Mutating a nanobody against delta-endotoxin CytB

The target is delta-endotoxin CytB from the Fusarium sambucinum species complex.

Target sequence: MSDETATKFETVSDLPPSLAAAASQMVQYAGTCVELETDEVTKQDKRRFDWPSFKNCFDNYGGIDLAMLDYKEFTISRSEIDLSTMVQRIVESFVREFNIIGYENVTTLLRTTIEKTFTNLEEKSSNECLYFSKSAGGQGSFWEYSVHIAVPNPSSANSFHSFITTIKLEADVSDQSDWWGLTGSSRKKFSATMNGMKFEVEEGFKN

Starting nanobody (numbered sequentially, like the target): DVQLVESGGGLVQPGGSLRLSCAASESISPNVYMAWYRQGPGEQRELVAVIKSGGTTVYADSVKGRFTISRDNAKNMVYLLMSNLRPEDTAVYYCNRFRGGPWGQGTQVTVSS

Here is the predicted structure of the unmutated complex.
Amino acid sequence: MSDETATKFETVSDLPPSLAAAASQMVQYAGTCVELETDEVTKQDKRRFDWPSFKNCFDNYGGIDLAMLDYKEFTISRSEIDLSTMVQRIVESFVREFNIIGYENVTTLLRTTIEKTFTNLEEKSSNECLYFSKSAGGQGSFWEYSVHIAVPNPSSANSFHSFITTIKLEADVSDQSDWWGLTGSSRKKFSATMNGMKFEVEEGFKN
Amino acid sequence: DVQLVESGGGLVQPGGSLRLSCAASESISPNVYMAWYRQGPGEQRELVAVIKSGGTTVYADSVKGRFTISRDNAKNMVYLLMSNLRPEDTAVYYCNRFRGGPWGQGTQVTVSS
Repeated sequence: MSDETATKFETVSDLPPSLAAAASQMVQYAGTCVELETDEVTKQDKRRFDWPSFKNCFDNYGGIDLAMLDYKEFTISRSEIDLSTMVQRIVESFVREFNIIGYENVTTLLRTTIEKTFTNLEEKSSNECLYFSKSAGGQGSFWEYSVHIAVPNPSSANSFHSFITTIKLEADVSDQSDWWGLTGSSRKKFSATMNGMKFEVEEGFKN
Repeated sequence: DVQLVESGGGLVQPGGSLRLSCAASESISPNVYMAWYRQGPGEQRELVAVIKSGGTTVYADSVKGRFTISRDNAKNMVYLLMSNLRPEDTAVYYCNRFRGGPWGQGTQVTVSS
């Protein structure tokens, strides 16, 4: 059924079958580059997406059949809105910032995937794709969701664009359990921070 | 528009050395991979060397052990040190962002006895 190692990214893609193996290898390699830290107070490992260390991991890859092209961070300011509207804004930001206009199947799937994830957090809270924390200052909390997005390269049939992303959705709730029961119509003071690293990956990429 | 100007080419005997330079008109982002390519007579342009943003280098098999790519981001420069040159290294050498364009005029390297 699946790899014995749990994946650390939810994959959202629309690729021809010839690129599927390389996309799977890309997400597997990216997973090996995510560092864990031990919380000194709880003594539990916590996933921490450290973008400088993640970038260094790819810089140390010895081949050139994948290459980093760009890295961006962008935010959606705090606003009292429903979850579905915030998810739409997140997706629109990715489309705009990474110029993935014309991939409507991927953007629709991305919206659906993000919304389903945040409306099923209790069930999904043990996934390695998700990480909960309280906000600095104790006035809110957030979930960080790790997503791999893959679309064809319009300039080459033998490569694709891969985006390794995090979506940090913050709300004005203090406890993890207060996130249980969110629906698309739930209104909170939401804000979001998205980070994305863009790669070109060749058809033959194998880690 | 970042312009890249190659220099340092010339005529050299087999076994000789040359150092190619690539000057950028603007600061080169430290996140961008830089590369040297070459195009011999009647041949397609081929990759010679890549330097990644963290300093890791990758070389074509034909030049491994003989060529060294380096970069100096403070000076907006990329270099290719070529040693133990062979006649088959004769080509126009180009500097660019890895998988980038457009191309400059390049610098001619000719290895001939």

All structures and effects here are predictions, and none rests on a binding measurement.

Variant 1. The binder takes asparagine 31 to glycine in CDR1, plus arginine 99 to methionine and glycine 100 to serine in CDR3. Asn31 rests against target Lys55 and Met68. Arg99 forms salt bridges with target Glu200 and Glu202 and hydrogen-bonds to the Ile64 backbone, while Gly100 has no stable contact. Mutated this way, the binder is predicted to bind less strongly. No reliable pose emerges to explain why, so the starting design remains the parent.

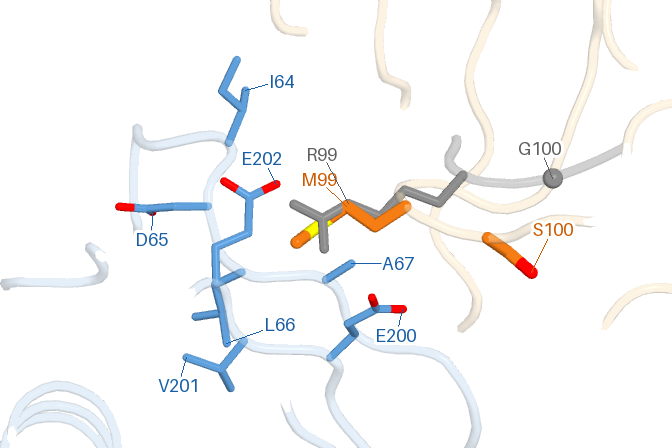
Arginine 99 to methionine and glycine 100 to serine near target Ile64, Glu200 and Glu202, with old side chains gray, new ones orange and target residues blue. In every panel, a dashed line is a polar contact in that particular model; the text follows the consensus of the predictions, so the two can differ.

Variant 2. The mutations are proline 30 to serine, phenylalanine 98 to histidine and arginine 99 to methionine. Pro30 has no regular contact, Phe98 lies on target Ile64 and Ala67, and Arg99 pairs with the glutamates. Carrying these, the binder is greatly improved in predicted binding and becomes the parent. His98 keeps the packing and adds a hydrogen bond to the Ile64 backbone. Met99 spreads over target Leu66, Ala67 and Glu200 through Glu202, while Ser30 stays uninvolved. Elsewhere, binder Asn31 reaches Tyr71, Tyr33 reaches Met68, and Leu47 replaces Val50 against Ile64. The salt bridges appear dispensable, though no single mutation can take the credit.

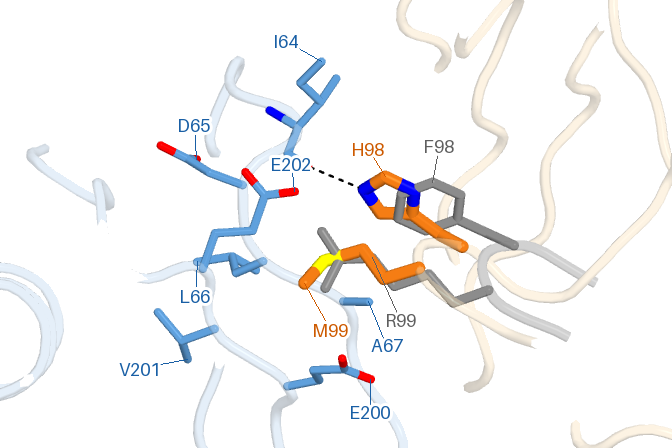
Arginine 99 to methionine and phenylalanine 98 to histidine beside target Ile64, Leu66, Ala67 and Glu200 through Glu202.

Variant 3. Next come tyrosine 33 to tryptophan, serine 53 to glutamate and glycine 101 to proline. Tyr33 hydrogen-bonds to target Asp59 and contacts Ala67 and Met68. Ser53, in CDR2, hydrogen-bonds to Lys55 and Asp59, and Gly101 has no lasting contact. With these mutations, predicted binding weakens sharply, and the parent stays. The pose is too uncertain to read, although a glutamate near Asp59 could be repelled.

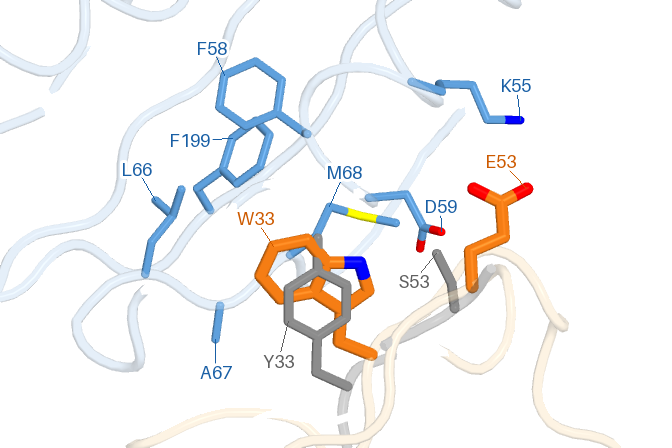
Tyrosine 33 to tryptophan and serine 53 to glutamate near target Lys55, Asp59, Ala67 and Met68.

Variant 4. This pairs tyrosine 33 to aspartate with threonine 56 to glycine. Tyr33 touches target Asp59, Ala67 and Met68, and Thr56 hydrogen-bonds to Asn60. Think of the pair as a predicted upgrade to binding, and as the new parent. Asp33 sits against Met68 and hydrogen-bonds to its backbone through both main chain and side chain. The Gly56 backbone bonds to Asp59, and binder Val58 reaches Gly62, although Lys52 loses its bond to Gly63 and Ser53 its bond to Asp59. Gripping the exposed backbone of a target strand plausibly outweighs those losses.

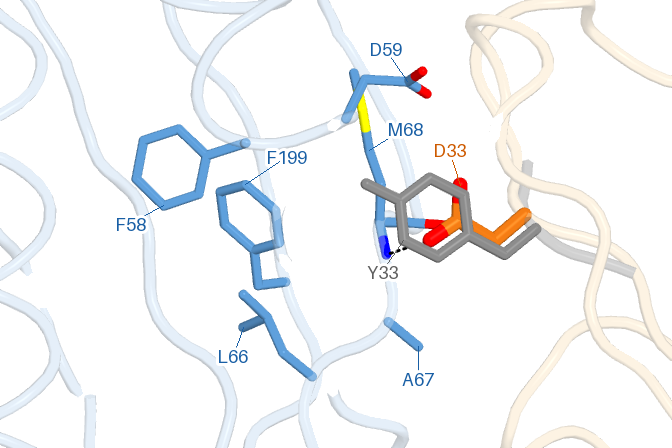
Tyrosine 33 to aspartate beside target Asp59, Ala67 and Met68.

Variant 5. The changes are asparagine 31 to glycine, glycine 56 to isoleucine and glycine 100 to serine. Asn31 bonds to target Lys55 and leans on Tyr71, Gly56 bonds to Asp59, and Gly100 has no stable partner. The predicted hold on the target is much looser, so the variant is dropped. Gly31 only grazes Lys55 and Met68, Ile56 meets Asn60 and Gly62, and Ser100 adds no contact. Binder Lys52 trades Asp59 and Tyr61 for the Gly63 and Leu66 backbones, and Asp33 stops packing against Met68. The bulkier isoleucine may be displacing CDR2.

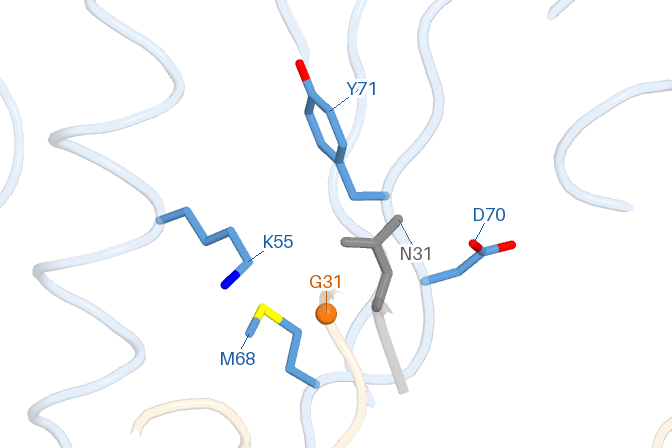
Asparagine 31 to glycine near target Lys55, Met68 and Tyr71.

Variant 6. Here we have aspartate 33 to tryptophan, valine 58 to isoleucine and methionine 99 to asparagine. Asp33 holds target Met68, Val58 touches Gly62 and Ile64, and Met99 covers Asp65 through Ala67 as well as Glu200 and Glu202. Against the parent, this set is computed to be far weaker and is discarded. There is no trustworthy pose, but removing both the carboxylate and the long nonpolar chain could be costly.

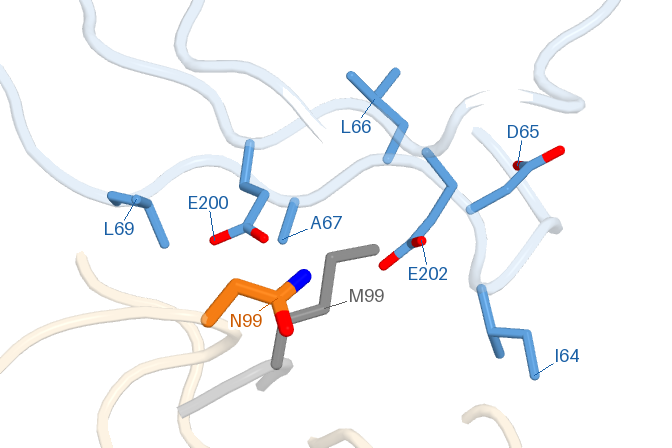
Methionine 99 to asparagine near target Leu66, Ala67, Glu200 and Glu202.

Variant 7. The binder takes asparagine 31 to threonine, glycine 54 to leucine and glycine 56 to arginine. Asn31 contacts target Lys55 and Tyr71, and both glycines bond to Asp59 through their backbones. So mutated, it is expected to bind much less strongly, and the parent stands. Thr31 keeps only Tyr71, Leu54 retains its bond while pressing on Lys55, Asn56 and Asp59, and Arg56 lies against Asn60. Binder Ser53 gains a backbone bond to Asp59, but Asp33 now sits close to that same acid. Repulsion may cancel the benefit of the extra packing.

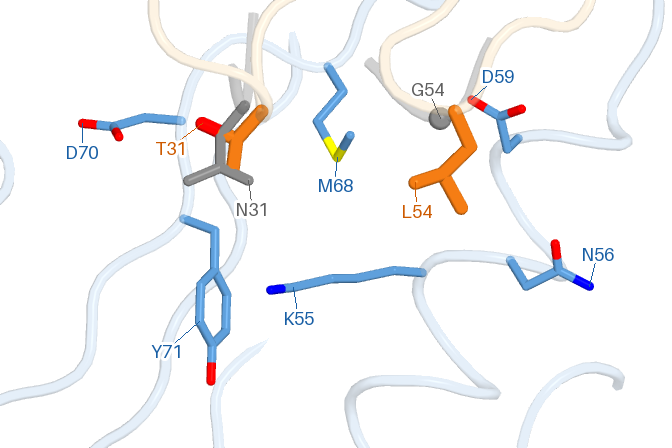
Asparagine 31 to threonine and glycine 54 to leucine near target Lys55, Asn56, Asp59 and Tyr71.

Variant 8. The only mutation is valine 58 to isoleucine, where the valine rests on target Gly62 and Ile64. Carrying it, the binder is improved in predicted binding and becomes the parent. Ile58 touches the same residues, so the extra carbon probably just fits more snugly against this nonpolar part of the target loop.

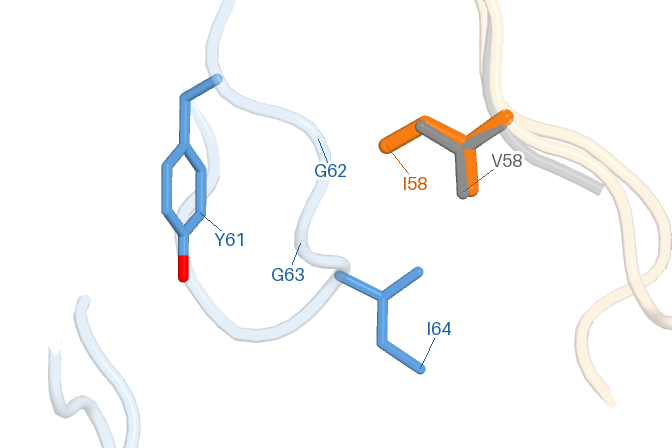
Valine 58 to isoleucine against target Gly62 and Ile64.

Variant 9. This combines asparagine 31 to glycine, aspartate 33 to tryptophan and glycine 101 to proline. Asn31 touches target Tyr71, Asp33 grips Met68, and Gly101 has no regular contact. With these, modelled binding weakens, and none is kept. Trp33 covers target Phe58 and Leu66 through Met68, keeping the main-chain bond but not the side-chain one. Gly31 merely brushes Met68, as Pro101 does Ser155. CDR3 gains contacts with Leu69 and Glu200, but binder Ile58 and His98 both leave Ile64, which may account for part of the loss.

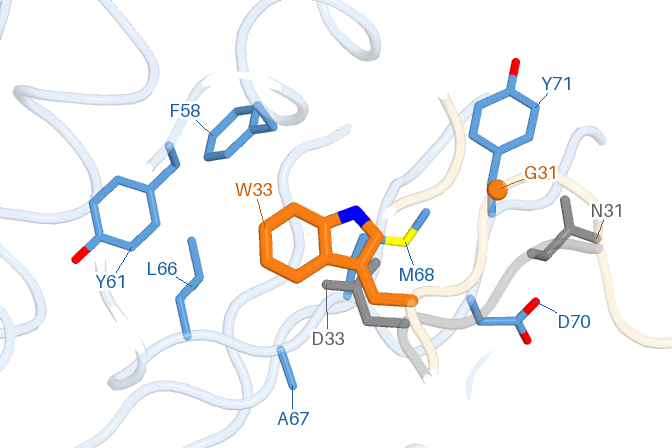
Aspartate 33 to tryptophan and asparagine 31 to glycine near target Phe58, Leu66, Met68 and Tyr71.

Variant 10. The mutation is glycine 54 to histidine, at a position whose backbone bonds to target Asp59. Think of it as a predicted downgrade, leaving the parent in place. His54 touches Asp59 without that bond, and binder Lys52 no longer packs there. Glycine probably lets the loop approach this helix residue in a way a large side chain disturbs.

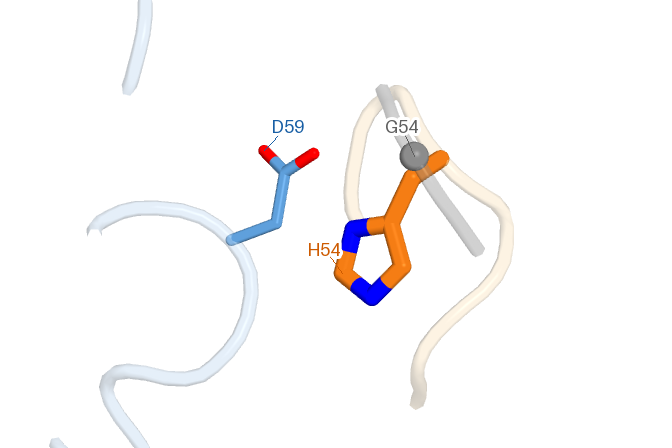
Glycine 54 to histidine beside target Asp59.

Variant 11. The changes are aspartate 33 to tryptophan and methionine 34 to leucine. Asp33 bonds to target Met68, while Met34 has no stable contact. The predicted hold is looser, and the parent stays. Trp33 again spans Phe58 and Leu66 through Met68, Leu34 remains uninvolved, and binder Asn31 picks up Lys55 and Met68. Broader packing apparently fails to replace the aspartate's hydrogen bond, though the leucine could also contribute.

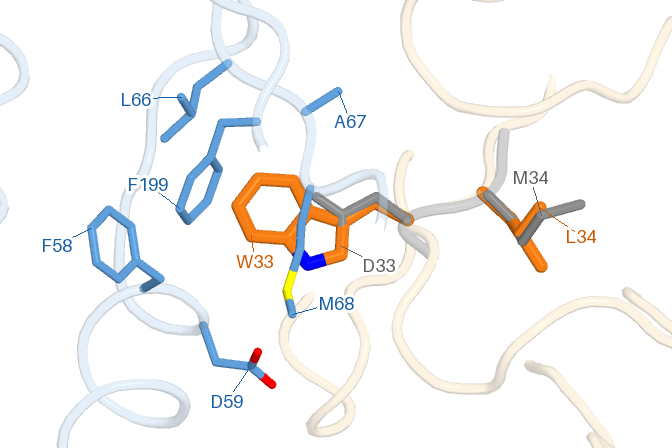
Aspartate 33 to tryptophan and methionine 34 to leucine, with target Phe58, Leu66, Ala67 and Met68.

Variant 12. Next are serine 53 to glutamate, glycine 56 to isoleucine and glycine 100 to serine. In this parent Ser53 and Gly56 only skim target Asp59, Ser53 also brushes Met68, and Gly100 has no steady partner. Against the parent, the variant is predicted to be far weaker and is set aside. No dependable pose emerges, so crowding and repulsion near Asp59 are only guesses.

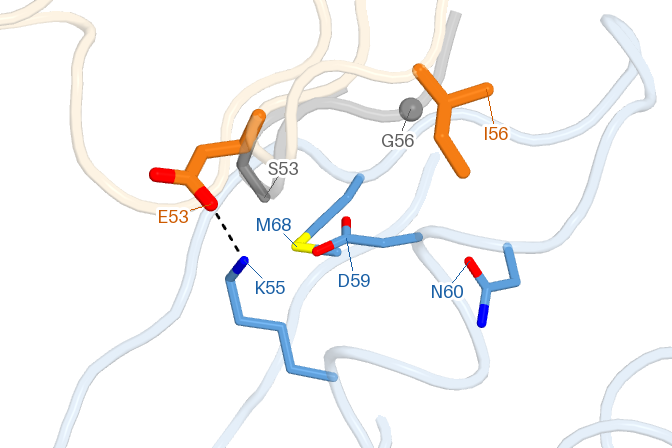
Serine 53 to glutamate and glycine 56 to isoleucine near target Lys55, Asp59 and Asn60.

Variant 13. This is a reversion, histidine 98 to phenylalanine. His98 lies on target Ile64 and Ala67 and bonds to the Ile64 backbone. If mutated back, the binder is predicted to bind less strongly, so histidine stays. Phe98 preserves the packing but has no ring nitrogen to make the bond, which suggests that this bond contributed to the gain in variant 2.

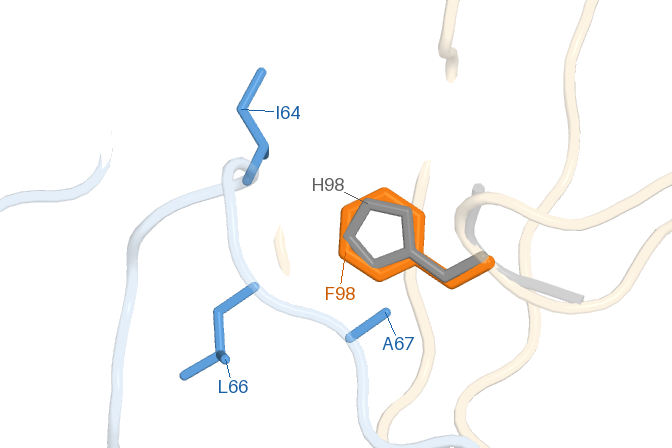
Histidine 98 to phenylalanine beside target Ile64 and Ala67.

Variant 14. Another reversion, aspartate 33 to tyrosine, replaces the side chain that bonds to the target's Met68 backbone. Carrying it, the binder is severely impaired in predicted binding, and aspartate is retained. Tyr33 contacts Ala67 and Met68 and keeps the main-chain pairing, but the side-chain bond is gone. This points to Asp33 as an important part of variant 4.

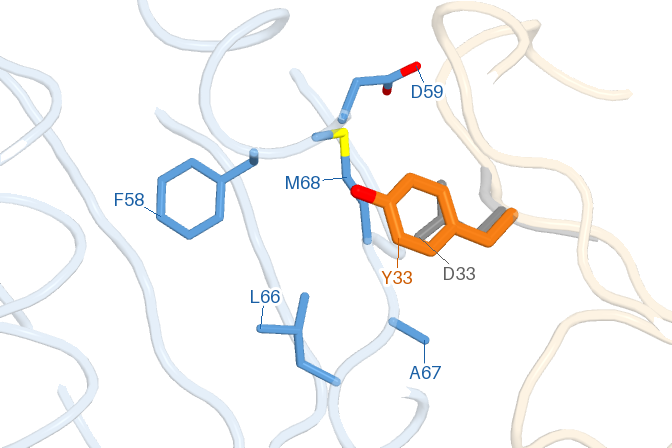
Aspartate 33 to tyrosine beside target Ala67 and Met68.

Variant 15. The mutations are aspartate 33 to leucine, glycine 54 to leucine and glycine 56 to alanine. Asp33 holds target Met68, Gly54 bonds to Asp59, and Gly56 grazes it. With all three, computed binding weakens greatly, and the parent is unchanged. The pose is unreliable, but the result fits the earlier losses on replacing Asp33 or Gly54.

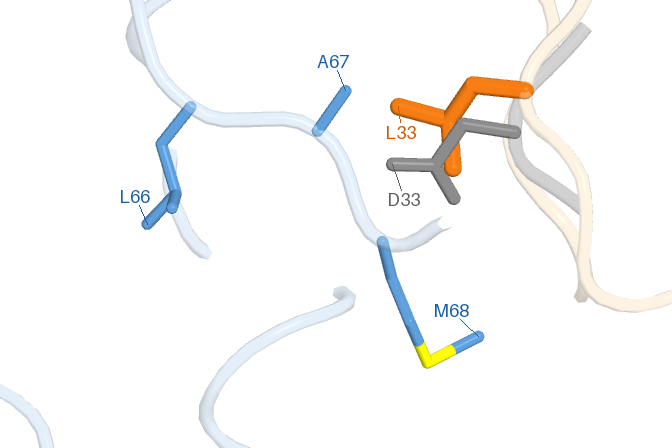
Aspartate 33 to leucine near target Leu66, Ala67 and Met68.

Variant 16. This pairs lysine 52 to histidine with arginine 97 to tryptophan. Lys52 bonds to the backbones of target Phe58 and Tyr61 and lies along Asp59, while Arg97 just brushes Leu69. Think of the pair as a major predicted downgrade, which is not kept. His52 retains Asp59 and Tyr61 but loses Phe58, Trp97 finds no stable contact, and the binder shifts on the target. Lysine's long, charged chain likely suits the backbone carbonyls at this helix end better, although either mutation could cause the shift.

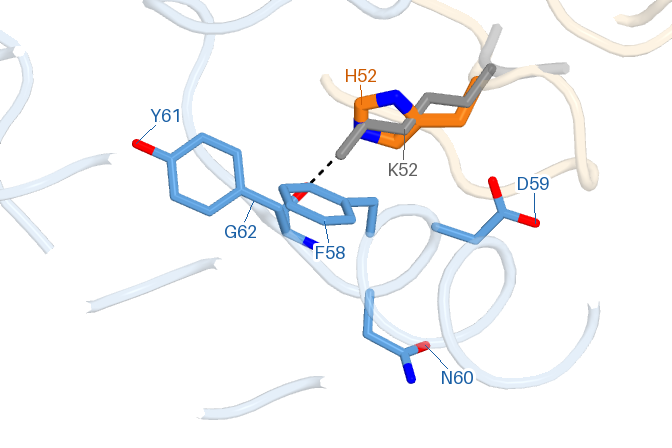
Lysine 52 to histidine near target Phe58, Asp59 and Tyr61.

Variant 17. The changes are asparagine 31 to glycine, aspartate 33 to tryptophan and serine 53 to glutamate. Asn31 touches target Tyr71, Asp33 holds Met68, and Ser53 skims Asp59 and Met68. The predicted hold is much looser, so the parent remains. Gly31 loses Tyr71, Trp33 packs as before, and binder His98 gains a bond to the Leu66 backbone. Glu53 hardly reaches Lys55 or Asp59. The drop exceeds that of variant 9, perhaps because of the added charge near Asp59.

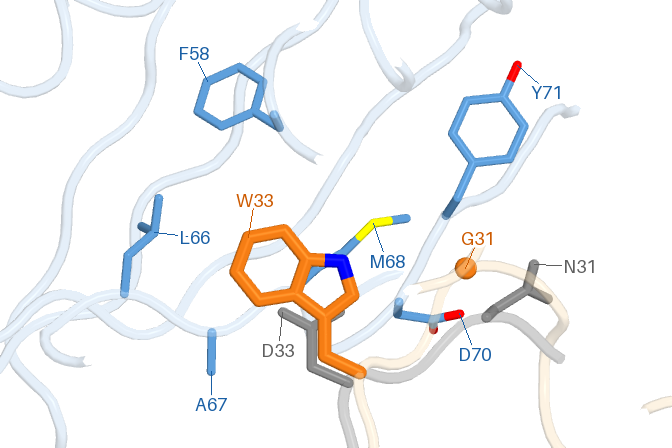
Aspartate 33 to tryptophan and asparagine 31 to glycine beside target Phe58, Ala67, Met68 and Tyr71.

Variant 18. The mutation is aspartate 33 to asparagine, a similarly sized replacement for the residue that packs and bonds at target Met68. Against the parent, it is predicted to be far weaker and is dropped. Asn33 keeps only the main-chain pairing. Small size is evidently not enough, and the carboxylate is probably the better acceptor for the target's backbone NH.

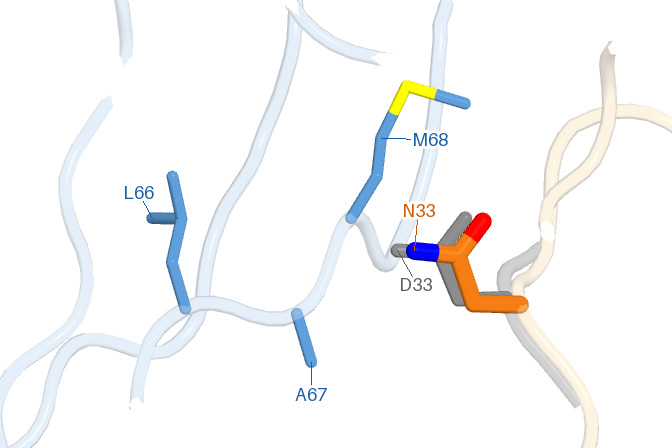
Aspartate 33 to asparagine beside target Ala67 and Met68.

The best design is variant 8, with a confidently modelled interface and far better predicted binding than the start. It carries Ser30, Asp33, Gly56, Ile58, His98 and Met99.

Final sequence: DVQLVESGGGLVQPGGSLRLSCAASESISSNVDMAWYRQGPGEQRELVAVIKSGGGTIYADSVKGRFTISRDNAKNMVYLLMSNLRPEDTAVYYCNRHMGGPWGQGTQVTVSS

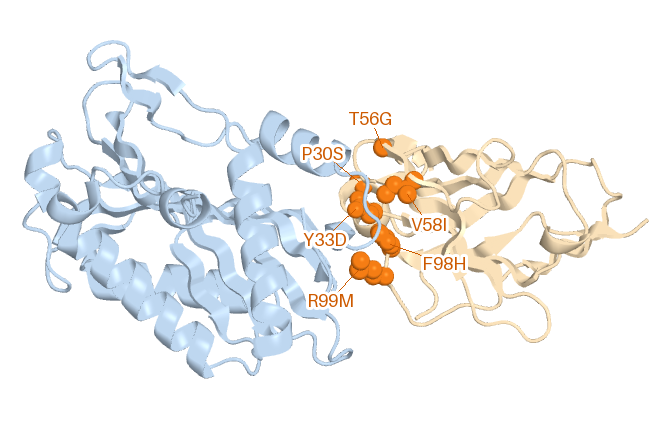
The final complex, with the target pale blue, the binder pale orange and side chains that differ from the start as orange spheres.

The predictions favor a binder that hydrogen-bonds to the target's exposed backbone and packs around it. The clearest preferences, each tested alone, are aspartate at binder position 33 for target Met68, histidine at 98 for the Ile64 backbone, isoleucine at 58 for Gly62 and Ile64, and glycine at 54 for Asp59. With less direct support, they favor lysine at 52 for the Phe58 and Tyr61 backbones, methionine at 99 across Leu66 and Ala67, asparagine at 31 against Tyr71, and glycine at 56. Framework Leu47 also covers Ile64, and salt bridges to Glu200 and Glu202 appear unnecessary.

The predictions disfavor trading Asp33 for an aromatic ring or even an amide, and losing the polar ring at 98. Bulk at 54 or 56 and glutamate at 53, all near target Asp59, also look best avoided, though most of that evidence comes from combined mutations.